Engineer: The target is a bacterial DUF433 domain-containing protein, possibly one domain of a longer chain, with this sequence: MQKYQGLIVSDPKIMMGKPVIAGTRITVELILEKLAAGETIEQILEAHPRLTREAIQAALAFAADALRSDVVYPINEAAK
The binder is a nanobody, and the starting design is this: QVQLVESGGGLVQAGGSLTLSCVASGRTIIYYSMGWFRQAPGKEREFVAAINADDGSTNYADSVKGRFTISRDDAKNTVYLQMNSLKPEETAVYYCAASKSDRGIYDPARVNYWGQGTQVTVSS

Computed backbone of the complex, before any changes:
Amino acid sequence: MQKYQGLIVSDPKIMMGKPVIAGTRITVELILEKLAAGETIEQILEAHPRLTREAIQAALAFAADALRSDVVYPINEAAK
Amino acid sequence: QVQLVESGGGLVQAGGSLTLSCVASGRTIIYYSMGWFRQAPGKEREFVAAINADDGSTNYADSVKGRFTISRDDAKNTVYLQMNSLKPEETAVYYCAASKSDRGIYDPARVNYWGQGTQVTVSS
């Protein structure tokens, strides 16, 4: 898994400080939402000319690191 | 799931100005490229202006460059089209458009959501 390599940035003036792909307003969360909705990497790259495959991989790596760094509230009982 | 509602259309004399508004509801528009199209009677819907979600850049049809300005206010979930120096041939129904694709905002077939349209009539 490739690290961010400067591809993920936060600036309070851009998308309210949400993590974005450097040089764009494309948020990490938007990339995750598109993947979760079933868009392929190729479809995402076609729709967003400023993205690269490396940027999508960086967004995934960032999201994984964020989950490890934050407190994840344990669920002691399964959602029924 | 995004609803777009245009306002600000009306009758104006040639050389005049109008500001169109497009208020979105259902979801925030911060992730959508937003644009304006227009359709005169007997013609196909044509691109007028867009503001791209991915980089905030704006693009205009050649016929309106320098006279029209698109802007967005994400806090109000609203997109604007300022139209100056209006010409009679700009009489049309103006439609607000939203696309999840930066490329898609330029192609009416790839627009995800349309507004109902607002009539602009420019008298000579």
């Amino acid at each position: 898994m490739q690290k961010y390599q400067g591809l993920i940035v936060s600036d309070p003036k851009i998308m309210m400080g949400k993590p974005v792909i450097a040089g764009t307003r494309i948020t990490v969360e938007l990339i995750l939402e598109k993947l979760a909705a079933g868009e392929t990497i190729e479809q995402i790259l076609e729709a967003h000319p400023r993205l690269t495959r490396e940027a999508i991989q960086a967004a995934l790596a960032f999201a994984a690191d964020a989950l490890r760094s934050d407190v994840v509230y344990p669920i002691n009982e399964a959602a029924k | 799931q995004v609803q777009l509602v245009e306002s600000g259309g009306g009758l104006v004399q040639a050389g005049g100005s109008l500001t169109l508004s497009c208020v979105a509801s259902g979801r925030t528009i911060i992730y959508y490229s937003m644009g304006w199209f227009r359709q005169a009677p007997g013609k196909e819907r044509e691109f007028v202006a867009a503001i791209n979600a991915d980089d905030g850049s704006t693009n205009y049809a050649d016929s309106v460059k320098g006279r029209f300005t698109i802007s967005r206010d994400d806090a109000k979930n609203t997109v604007y089209l300022q139209m100056n120096s209006l010409k009679p041939e700009e009489t049309a129904v103006y439609y607000c458009a939203a696309s999840k694709s930066d490329r898609g905002i330029y192609d009416p077939a790839r627009v995800n959501y349309w507004g109902q349209g607002t009539q602009v009539t420019v008298s000579s």
Where does it sit, and how firmly do we know that?

Analyst: Every structure and every binding outcome I describe here is computed; nothing has been measured. Numbering simply counts along each chain. In the model, the nanobody covers a target surface formed by loop residues around Met15, Gly23 to Thr27 and His48 to Arg50, plus helix residues Leu30, Lys34, Glu46 and Ala47. Arg25 and Arg50 are positive and Glu46 is negative, so charge matters. Binder CDR1 lies near Met15 and Leu30, CDR2 near Arg25, His48 and Arg50, and CDR3 along Lys34 and Glu46 to Pro49. The starting design is our first template.

Engineer: First candidate: Asp54His with Asp55Tyr, both in CDR2. Is this pair likely to be harmful to binding?

Analyst: Yes, likely harmful: the candidate is predicted to bind worse, and the template stays. In the template, Asp54 shares a backbone-to-backbone hydrogen bond with target Arg25, packs against Ile26 and His48, and hydrogen-bonds to His48. Asp55 packs on Arg50 and forms a salt bridge with it. The variant has no dependable predicted placement, so its new contacts can't be read. A likely reason is the loss of two negative charges facing a positive patch.

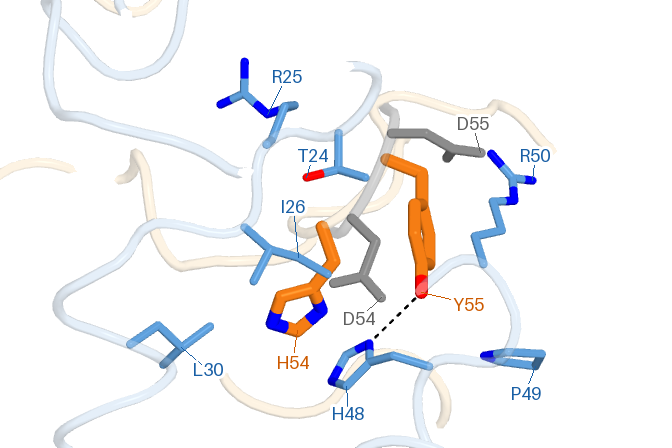
Close-up of Asp54His and Asp55Tyr, with the old side chains in gray, the new ones in orange and target residues Arg25, Ile26, His48 and Arg50 among those in blue. Each close-up shows one of several predicted models, with close polar atoms joined by dashes; the text counts only contacts that most of the models share.

Engineer: Does the binder bind the target better with Ile30Leu in CDR1 and Asp54Leu in CDR2?

Analyst: No, it is predicted to be far worse, so neither mutation is kept. Ile30 packs on target Met15, and leucine is similarly greasy. Asp54Leu is the more drastic swap, replacing a charged side chain that hydrogen-bonds to His48 with one that cannot. That may be the larger problem, but the two mutations came together and the model gives no trustworthy pose to separate them.

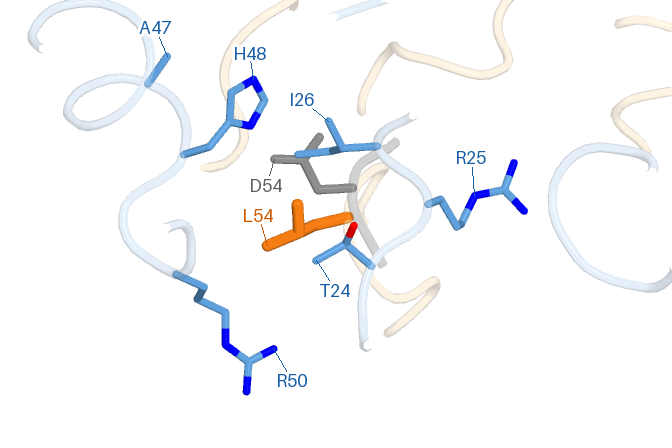
Close-up of Asp54Leu, with target residues Arg25, Ile26, His48 and Arg50 among those drawn.

Engineer: Is the Asp55Gly, Arg110Tyr variant worth pursuing for binding? One position is in CDR2, the other in CDR3.

Analyst: No, it is expected to bind far worse, and the template is unchanged. Each position holds a salt bridge: Asp55 with target Arg50, and Arg110 with target Glu46. Neither glycine nor tyrosine carries a charge to replace them. Losing both ionic pairs plausibly explains the drop, though the candidate can't say which counts more, and its own pose is unreliable.

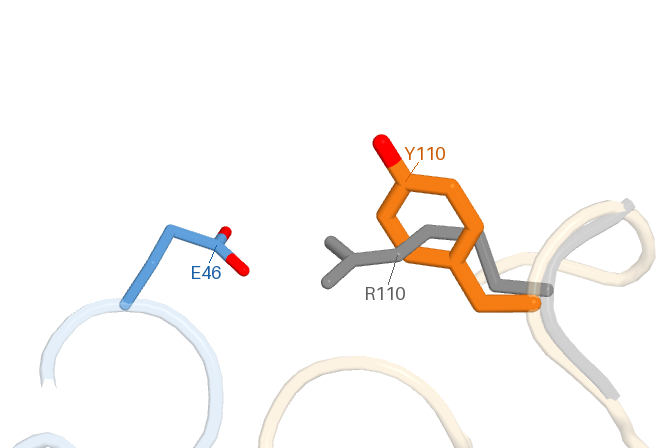
Close-up of Arg110Tyr, laid onto the earlier design's pose, with target residue Glu46 drawn.

Engineer: Next, Asp55Arg in CDR2 with Ser101Asp in CDR3. Is that likely to be harmful to binding?

Analyst: Yes, likely harmful, and by a large predicted margin; the template stands. Asp55Arg puts a positive side chain where a negative one had paired with target Arg50. Ser101 is a small residue packed on target Ala47, and aspartate there adds a negative charge close to Glu46. Like charges repel, so both mutations look unfavorable on paper. The variant's placement is too uncertain to check either idea.

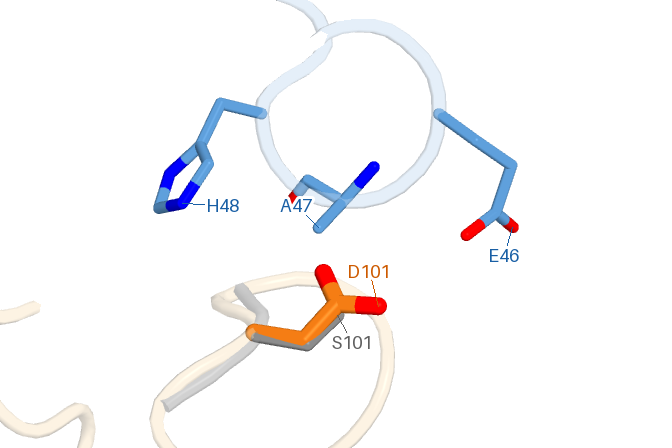
Close-up of Ser101Asp, laid onto the earlier design's pose, with target residues Glu46, Ala47 and His48 drawn.

Engineer: Does the binder bind better with Tyr31Ser in CDR1 plus Asp102Glu and Arg103Lys in CDR3?

Analyst: No, about the same by prediction, so the template is retained. Here the contacts can be read. Tyr31 packs on target Met15, Glu29 and Leu30 and hydrogen-bonds to Lys18 and Glu29; Ser31 keeps only the packing on Leu30. Lys103 loses Arg103's hydrogen bond to the Glu46 backbone and its packing on Glu46, leaving a slight touch on Pro49. Glu102, however, keeps the backbone pairing with Ala47 that Asp102 had, and adds packing on Pro49 and a salt bridge with Arg50. Those gains may offset the losses.

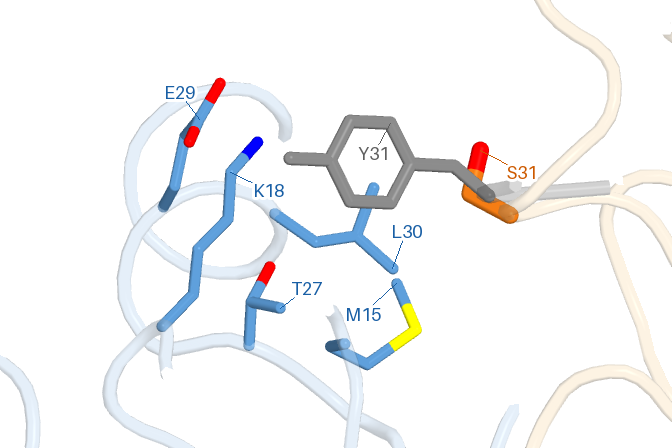
Close-up of Tyr31Ser, with target residues Met15, Lys18, Thr27, Glu29 and Leu30 drawn.

Engineer: Is the Asp54Tyr, Asp55Trp variant worth pursuing for binding? It puts two aromatic rings in CDR2.

Analyst: No, it is predicted to bind far worse, and we keep the template. The two aspartates supply the hydrogen bond to target His48 and the salt bridge with Arg50. Tyrosine and tryptophan are large and carry no negative charge, so bulk and lost charge could both hurt. With no settled pose, the model doesn't tell them apart.

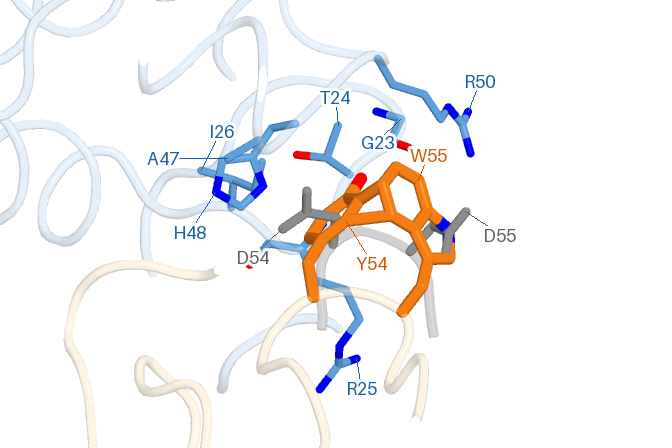
Close-up of Asp54Tyr and Asp55Trp, with target residues Arg25, Ile26, His48 and Arg50 among those drawn.

Engineer: A gentler swap at 54, then: Asp54Asn with Asp55Tyr, plus Lys100His in CDR3. Is it likely to be harmful to binding?

Analyst: Yes, likely harmful, with a far worse predicted result; nothing is carried forward. Asparagine is close to aspartate in size but has no charge, and Tyr55 again removes the partner of target Arg50. Lys100 contributes a backbone hydrogen bond to target Lys34, which the unreliable new pose can't confirm or rule out. Lost negative charge beside Arg25 and Arg50 is the simplest inference, but three mutations share the result.

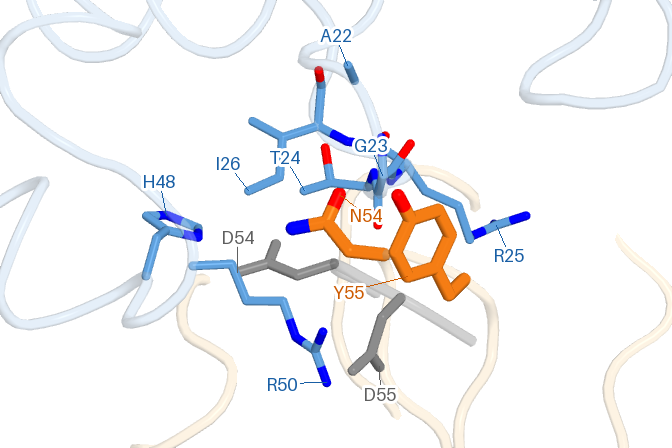
Close-up of Asp54Asn and Asp55Tyr, laid onto the earlier design's pose, with target residues Arg25, Ile26, His48 and Arg50 among those drawn.

Engineer: Does the binder bind the target better with Tyr31Arg in CDR1 and Asp55Tyr in CDR2?

Analyst: No, far worse by prediction, and the template holds. Tyr31 sits among target Met15, Lys18, Glu29 and Leu30. An arginine there might be drawn to Glu29 but repelled by Lys18, so its effect is hard to call. Asp55Tyr clearly gives up the negative charge that pairs with Arg50. The predicted pose is not firm enough to apportion the loss.

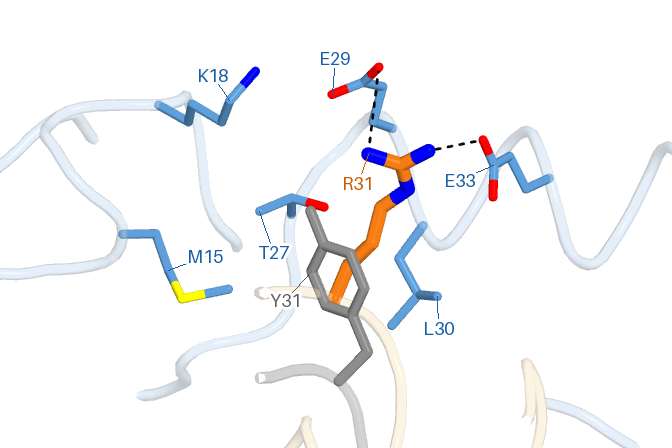
Close-up of Tyr31Arg, with target residues Met15, Lys18, Glu29 and Leu30 among those drawn.

Engineer: Is a triple change in CDR3 worth pursuing for binding: Lys100Leu, Ser101Asp and Arg110Gln?

Analyst: No, it is modelled as binding worse, so the template remains. Ser101Asp again brings a negative charge near target Glu46, while Arg110Gln removes the positive charge that pairs with that same glutamate. Together they probably make the surroundings of Glu46 less favorable. Lys100Leu can't be judged separately, and the new contacts are not resolved.

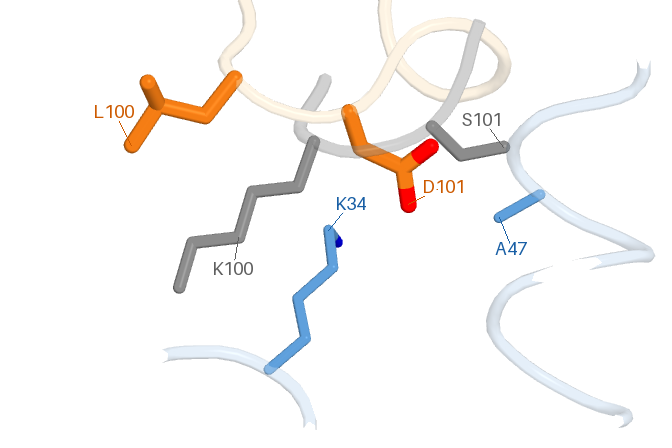
Close-up of Lys100Leu and Ser101Asp, with target residues Lys34 and Ala47 drawn.

Engineer: Now Tyr31His in CDR1 with Gly56Leu in CDR2. Is this pair likely to be harmful to binding?

Analyst: No, likely beneficial: it is predicted to bind far better, and both mutations enter the template. His31 makes fewer contacts than Tyr31 did, keeping only the packing on target Leu30. Gly56 merely grazed Arg25, whereas Leu56 packs on it. Elsewhere, Ile30 gains a backbone hydrogen bond to Arg25, and Asp102 now packs on Pro49. The larger side chain at 56 may help by covering Arg25, but the pair was never split.

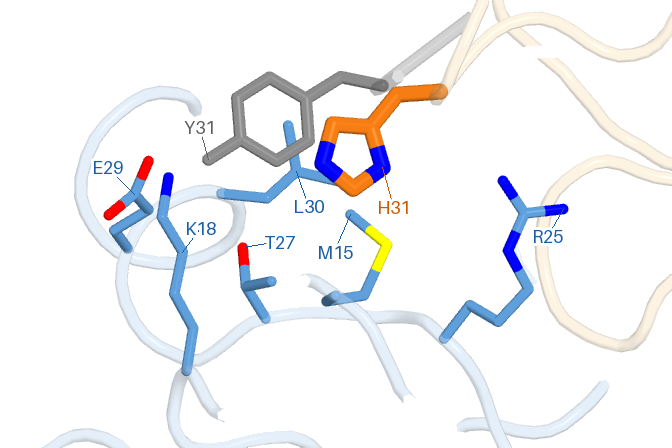
Close-up of Tyr31His, with target residues Met15, Lys18, Arg25, Thr27, Glu29 and Leu30 drawn.

Engineer: On that new template, does the binder bind better with Ser101Ile and Arg103Tyr, both in CDR3?

Analyst: No, it is predicted to be far worse, and the template keeps Ser101 and Arg103. Ser101 packs on target Ala47, while Ile101 only grazes Glu46 and Ala47. Arg103 hydrogen-bonds to the Glu46 backbone and packs on Glu46 and Pro49; Tyr103 retains just the Pro49 packing. The whole pose shifts, losing Arg110's salt bridge with Glu46 and Asp102's packing on Pro49. Perhaps the bulkier isoleucine doesn't fit where serine did.

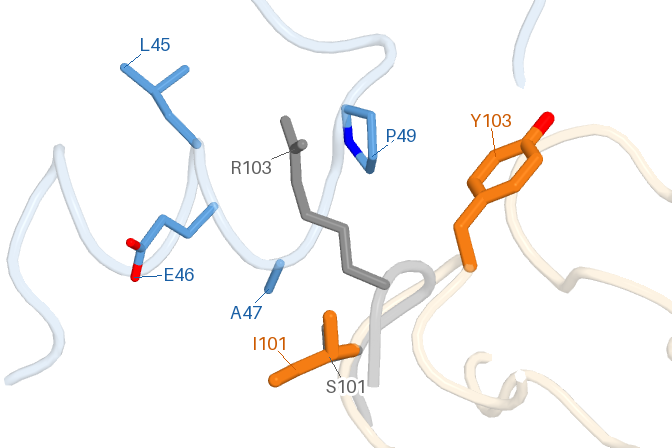
Close-up of Ser101Ile and Arg103Tyr, with target residues Leu45, Glu46, Ala47 and Pro49 drawn.

Engineer: Is the variant with Ile30Asp in CDR1, and Asp102Ser and Arg103Asn in CDR3, worth pursuing for binding?

Analyst: Yes, it is predicted to bind better, and all three mutations join the template. Asp30 keeps Ile30's packing on target Met15 and backbone hydrogen bond to Arg25. Ser102 keeps the backbone pairing with Ala47 but gives up the packing on Pro49. Asn103 trades Arg103's packing for a second hydrogen bond, so it now bonds to both the backbone and the side chain of Glu46. His31 also gains packing on Met15 and Thr27 and a hydrogen bond to Thr27. A negative charge at 30 near Arg25 may help too, though the three mutations can't be credited separately.

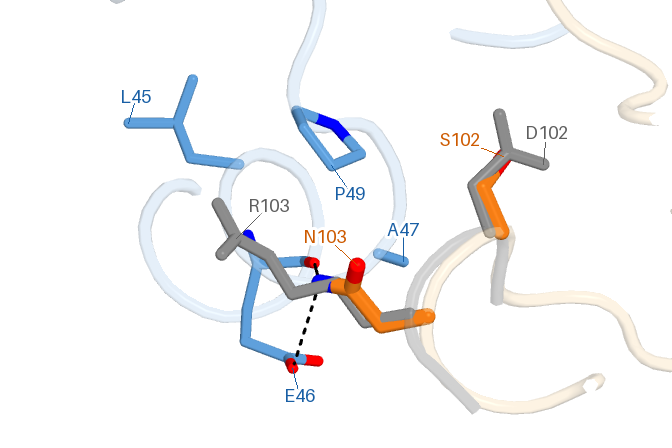
Close-up of Asp102Ser and Arg103Asn, with target residues Leu45, Glu46, Ala47 and Pro49 drawn.

Engineer: Aspartate is now at 30 and leucine at 56. Is Asp30Glu with Leu56Phe likely to be harmful to binding?

Analyst: Yes, likely harmful, with a far worse predicted outcome; the template keeps Asp30 and Leu56. Glu30 still packs on target Met15 but loses the backbone hydrogen bond to Arg25. Phe56 packs on Arg25 as Leu56 did. Ala53 also loses its backbone hydrogen bond to Arg25, and His31 its packing on Met15. The charge at 30 is unchanged, so the extra size at one or both positions may be what disturbs the fit.

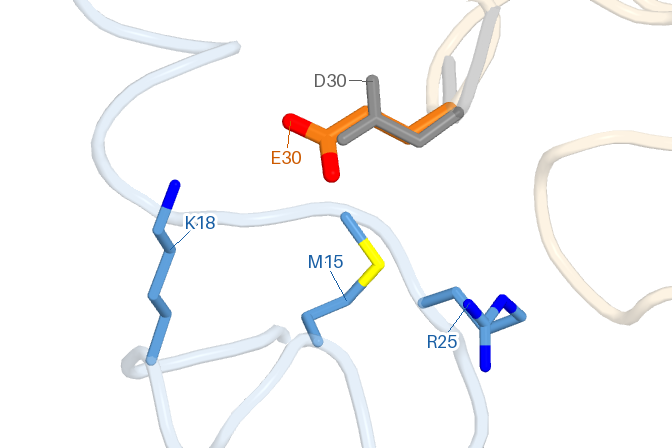
Close-up of Asp30Glu, with target residues Met15, Lys18 and Arg25 drawn.

Engineer: Does the binder bind the target better with Asp54Gly in CDR2 and Ser101Arg in CDR3?

Analyst: No, far worse by prediction, and the template is unaltered. Glycine has no side chain to replace Asp54's hydrogen bond to target His48. Arg101 puts a long, charged side chain where a small serine packed on Ala47. Either could be costly, and without a dependable pose the contacts don't say which is.

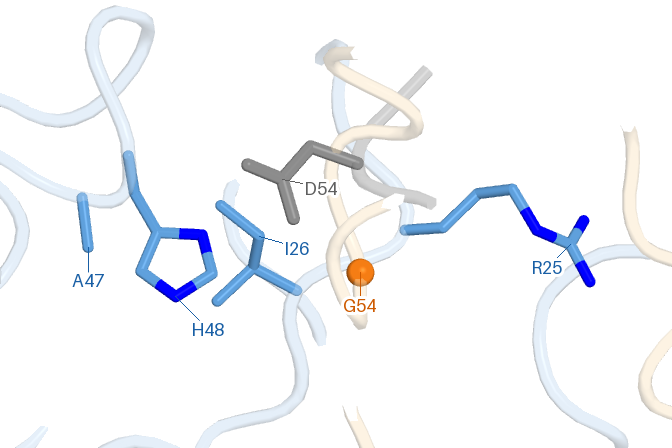
Close-up of Asp54Gly, with target residues Arg25, Ile26, Ala47 and His48 drawn.

Engineer: What if the charge at 54 is kept? Is Asp54Glu, with Ser101Gln and Asn103Ser in CDR3, worth pursuing for binding?

Analyst: No, it is expected to bind far worse, so the template stays. Glutamate keeps the negative charge but is longer than aspartate, which hints that size matters at 54 as well as charge. Gln101 is likewise bulkier than serine. Ser103 is shorter than Asn103, which hydrogen-bonds to target Glu46. The new placement is unresolved, so these remain possibilities.

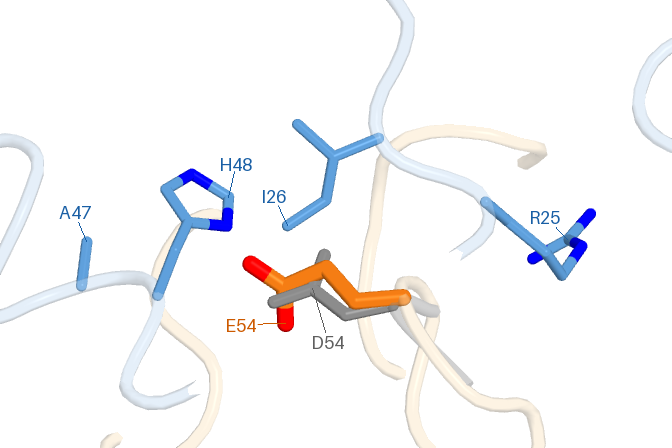
Close-up of Asp54Glu, laid onto the earlier design's pose, with target residues Arg25, Ile26, Ala47 and His48 drawn.

Engineer: Is Lys100Asp with Val111Tyr, both in CDR3, likely to be harmful to binding?

Analyst: No, likely beneficial: it is predicted to bind better, and both mutations go into the template. The direct contacts barely explain it. In the current template Lys100 only grazes target Lys34, Ala47 and His48, and Asp100 grazes Lys34 and His48. Position 111 has no lasting target contact before or after. Asn103, though, gains packing on Ala47 and Pro49. Swapping a positive charge for a negative one near Lys34 could also help, but that is only an inference.

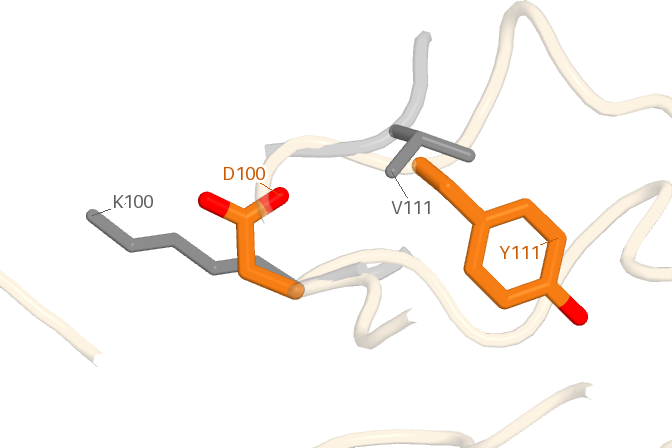
Close-up of Lys100Asp and Val111Tyr, with no target residue close enough to be drawn.

Engineer: Does the binder bind better with Asp30Thr in CDR1 and Ser101Pro in CDR3?

Analyst: No, it is predicted to be far worse, and both mutations are dropped. Oddly, the two positions keep their listed contacts: Thr30 still packs on target Met15 and makes its backbone hydrogen bond to Arg25, and Pro101 still packs on Ala47. The losses lie nearby, where Asn103 loses its hydrogen bond to the Glu46 side chain and Arg110 its salt bridge with Glu46. Proline's rigidity may disturb CDR3, while threonine removes a negative charge near Arg25.

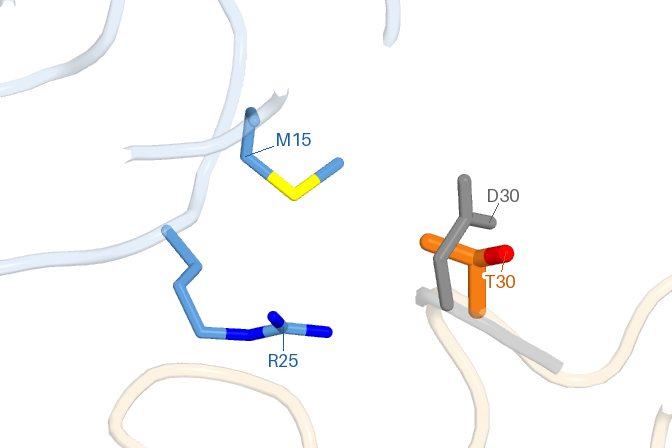
Close-up of Asp30Thr, with target residues Met15 and Arg25 drawn.

Engineer: So which design comes out on top, and what does it carry?

Analyst: The best is the template as it stood before that last candidate. It differs from the start by Ile30Asp, Tyr31His, Gly56Leu, Lys100Asp, Asp102Ser, Arg103Asn and Val111Tyr, and is predicted to bind far better than the starting design. Its sequence is: QVQLVESGGGLVQAGGSLTLSCVASGRTIDHYSMGWFRQAPGKEREFVAAINADDLSTNYADSVKGRFTISRDDAKNTVYLQMNSLKPEETAVYYCAASDSSNGIYDPARYNYWGQGTQVTVSS

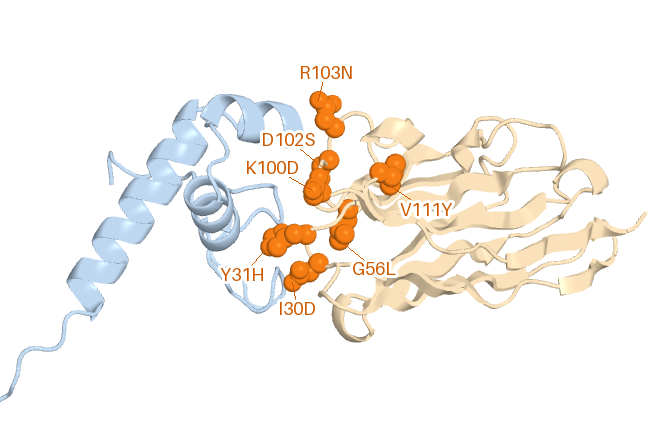
The whole final complex, with the target in pale blue, the binder in pale orange and the side chains that differ from the start as orange spheres.

Engineer: What does this target want from a binder?

Analyst: The predictions favor matching its charges with compact side chains. In CDR2, they favor aspartate at 54, by Arg25 and His48, and at 55, paired with Arg50. Every replacement tried at either position came out worse, including neutral, aromatic and longer acidic ones at 54, though always alongside another mutation. Leucine at 56 suits packing on Arg25.

In CDR1, aspartate at 30 and histidine at 31 belong to the best design. Glutamate or threonine at 30 came with worse predictions, again in combination.

In CDR3, the predictions favor a small, uncharged serine at 101 against Ala47. Charged, bulkier and rigid substitutes all appeared in worse candidates. Asparagine at 103 and arginine at 110 both engage Glu46, one through hydrogen bonds and the other through a salt bridge. Serine at 102 keeps the backbone pairing with Ala47, while the benefit of the changes at 100 and 111 is less well explained.

What to avoid is losing negative charge opposite Arg25 and Arg50, adding it beside Glu46, or crowding Ala47. Since no mutation was tested alone, these are leanings rather than rules, and whether the design really binds remains unknown.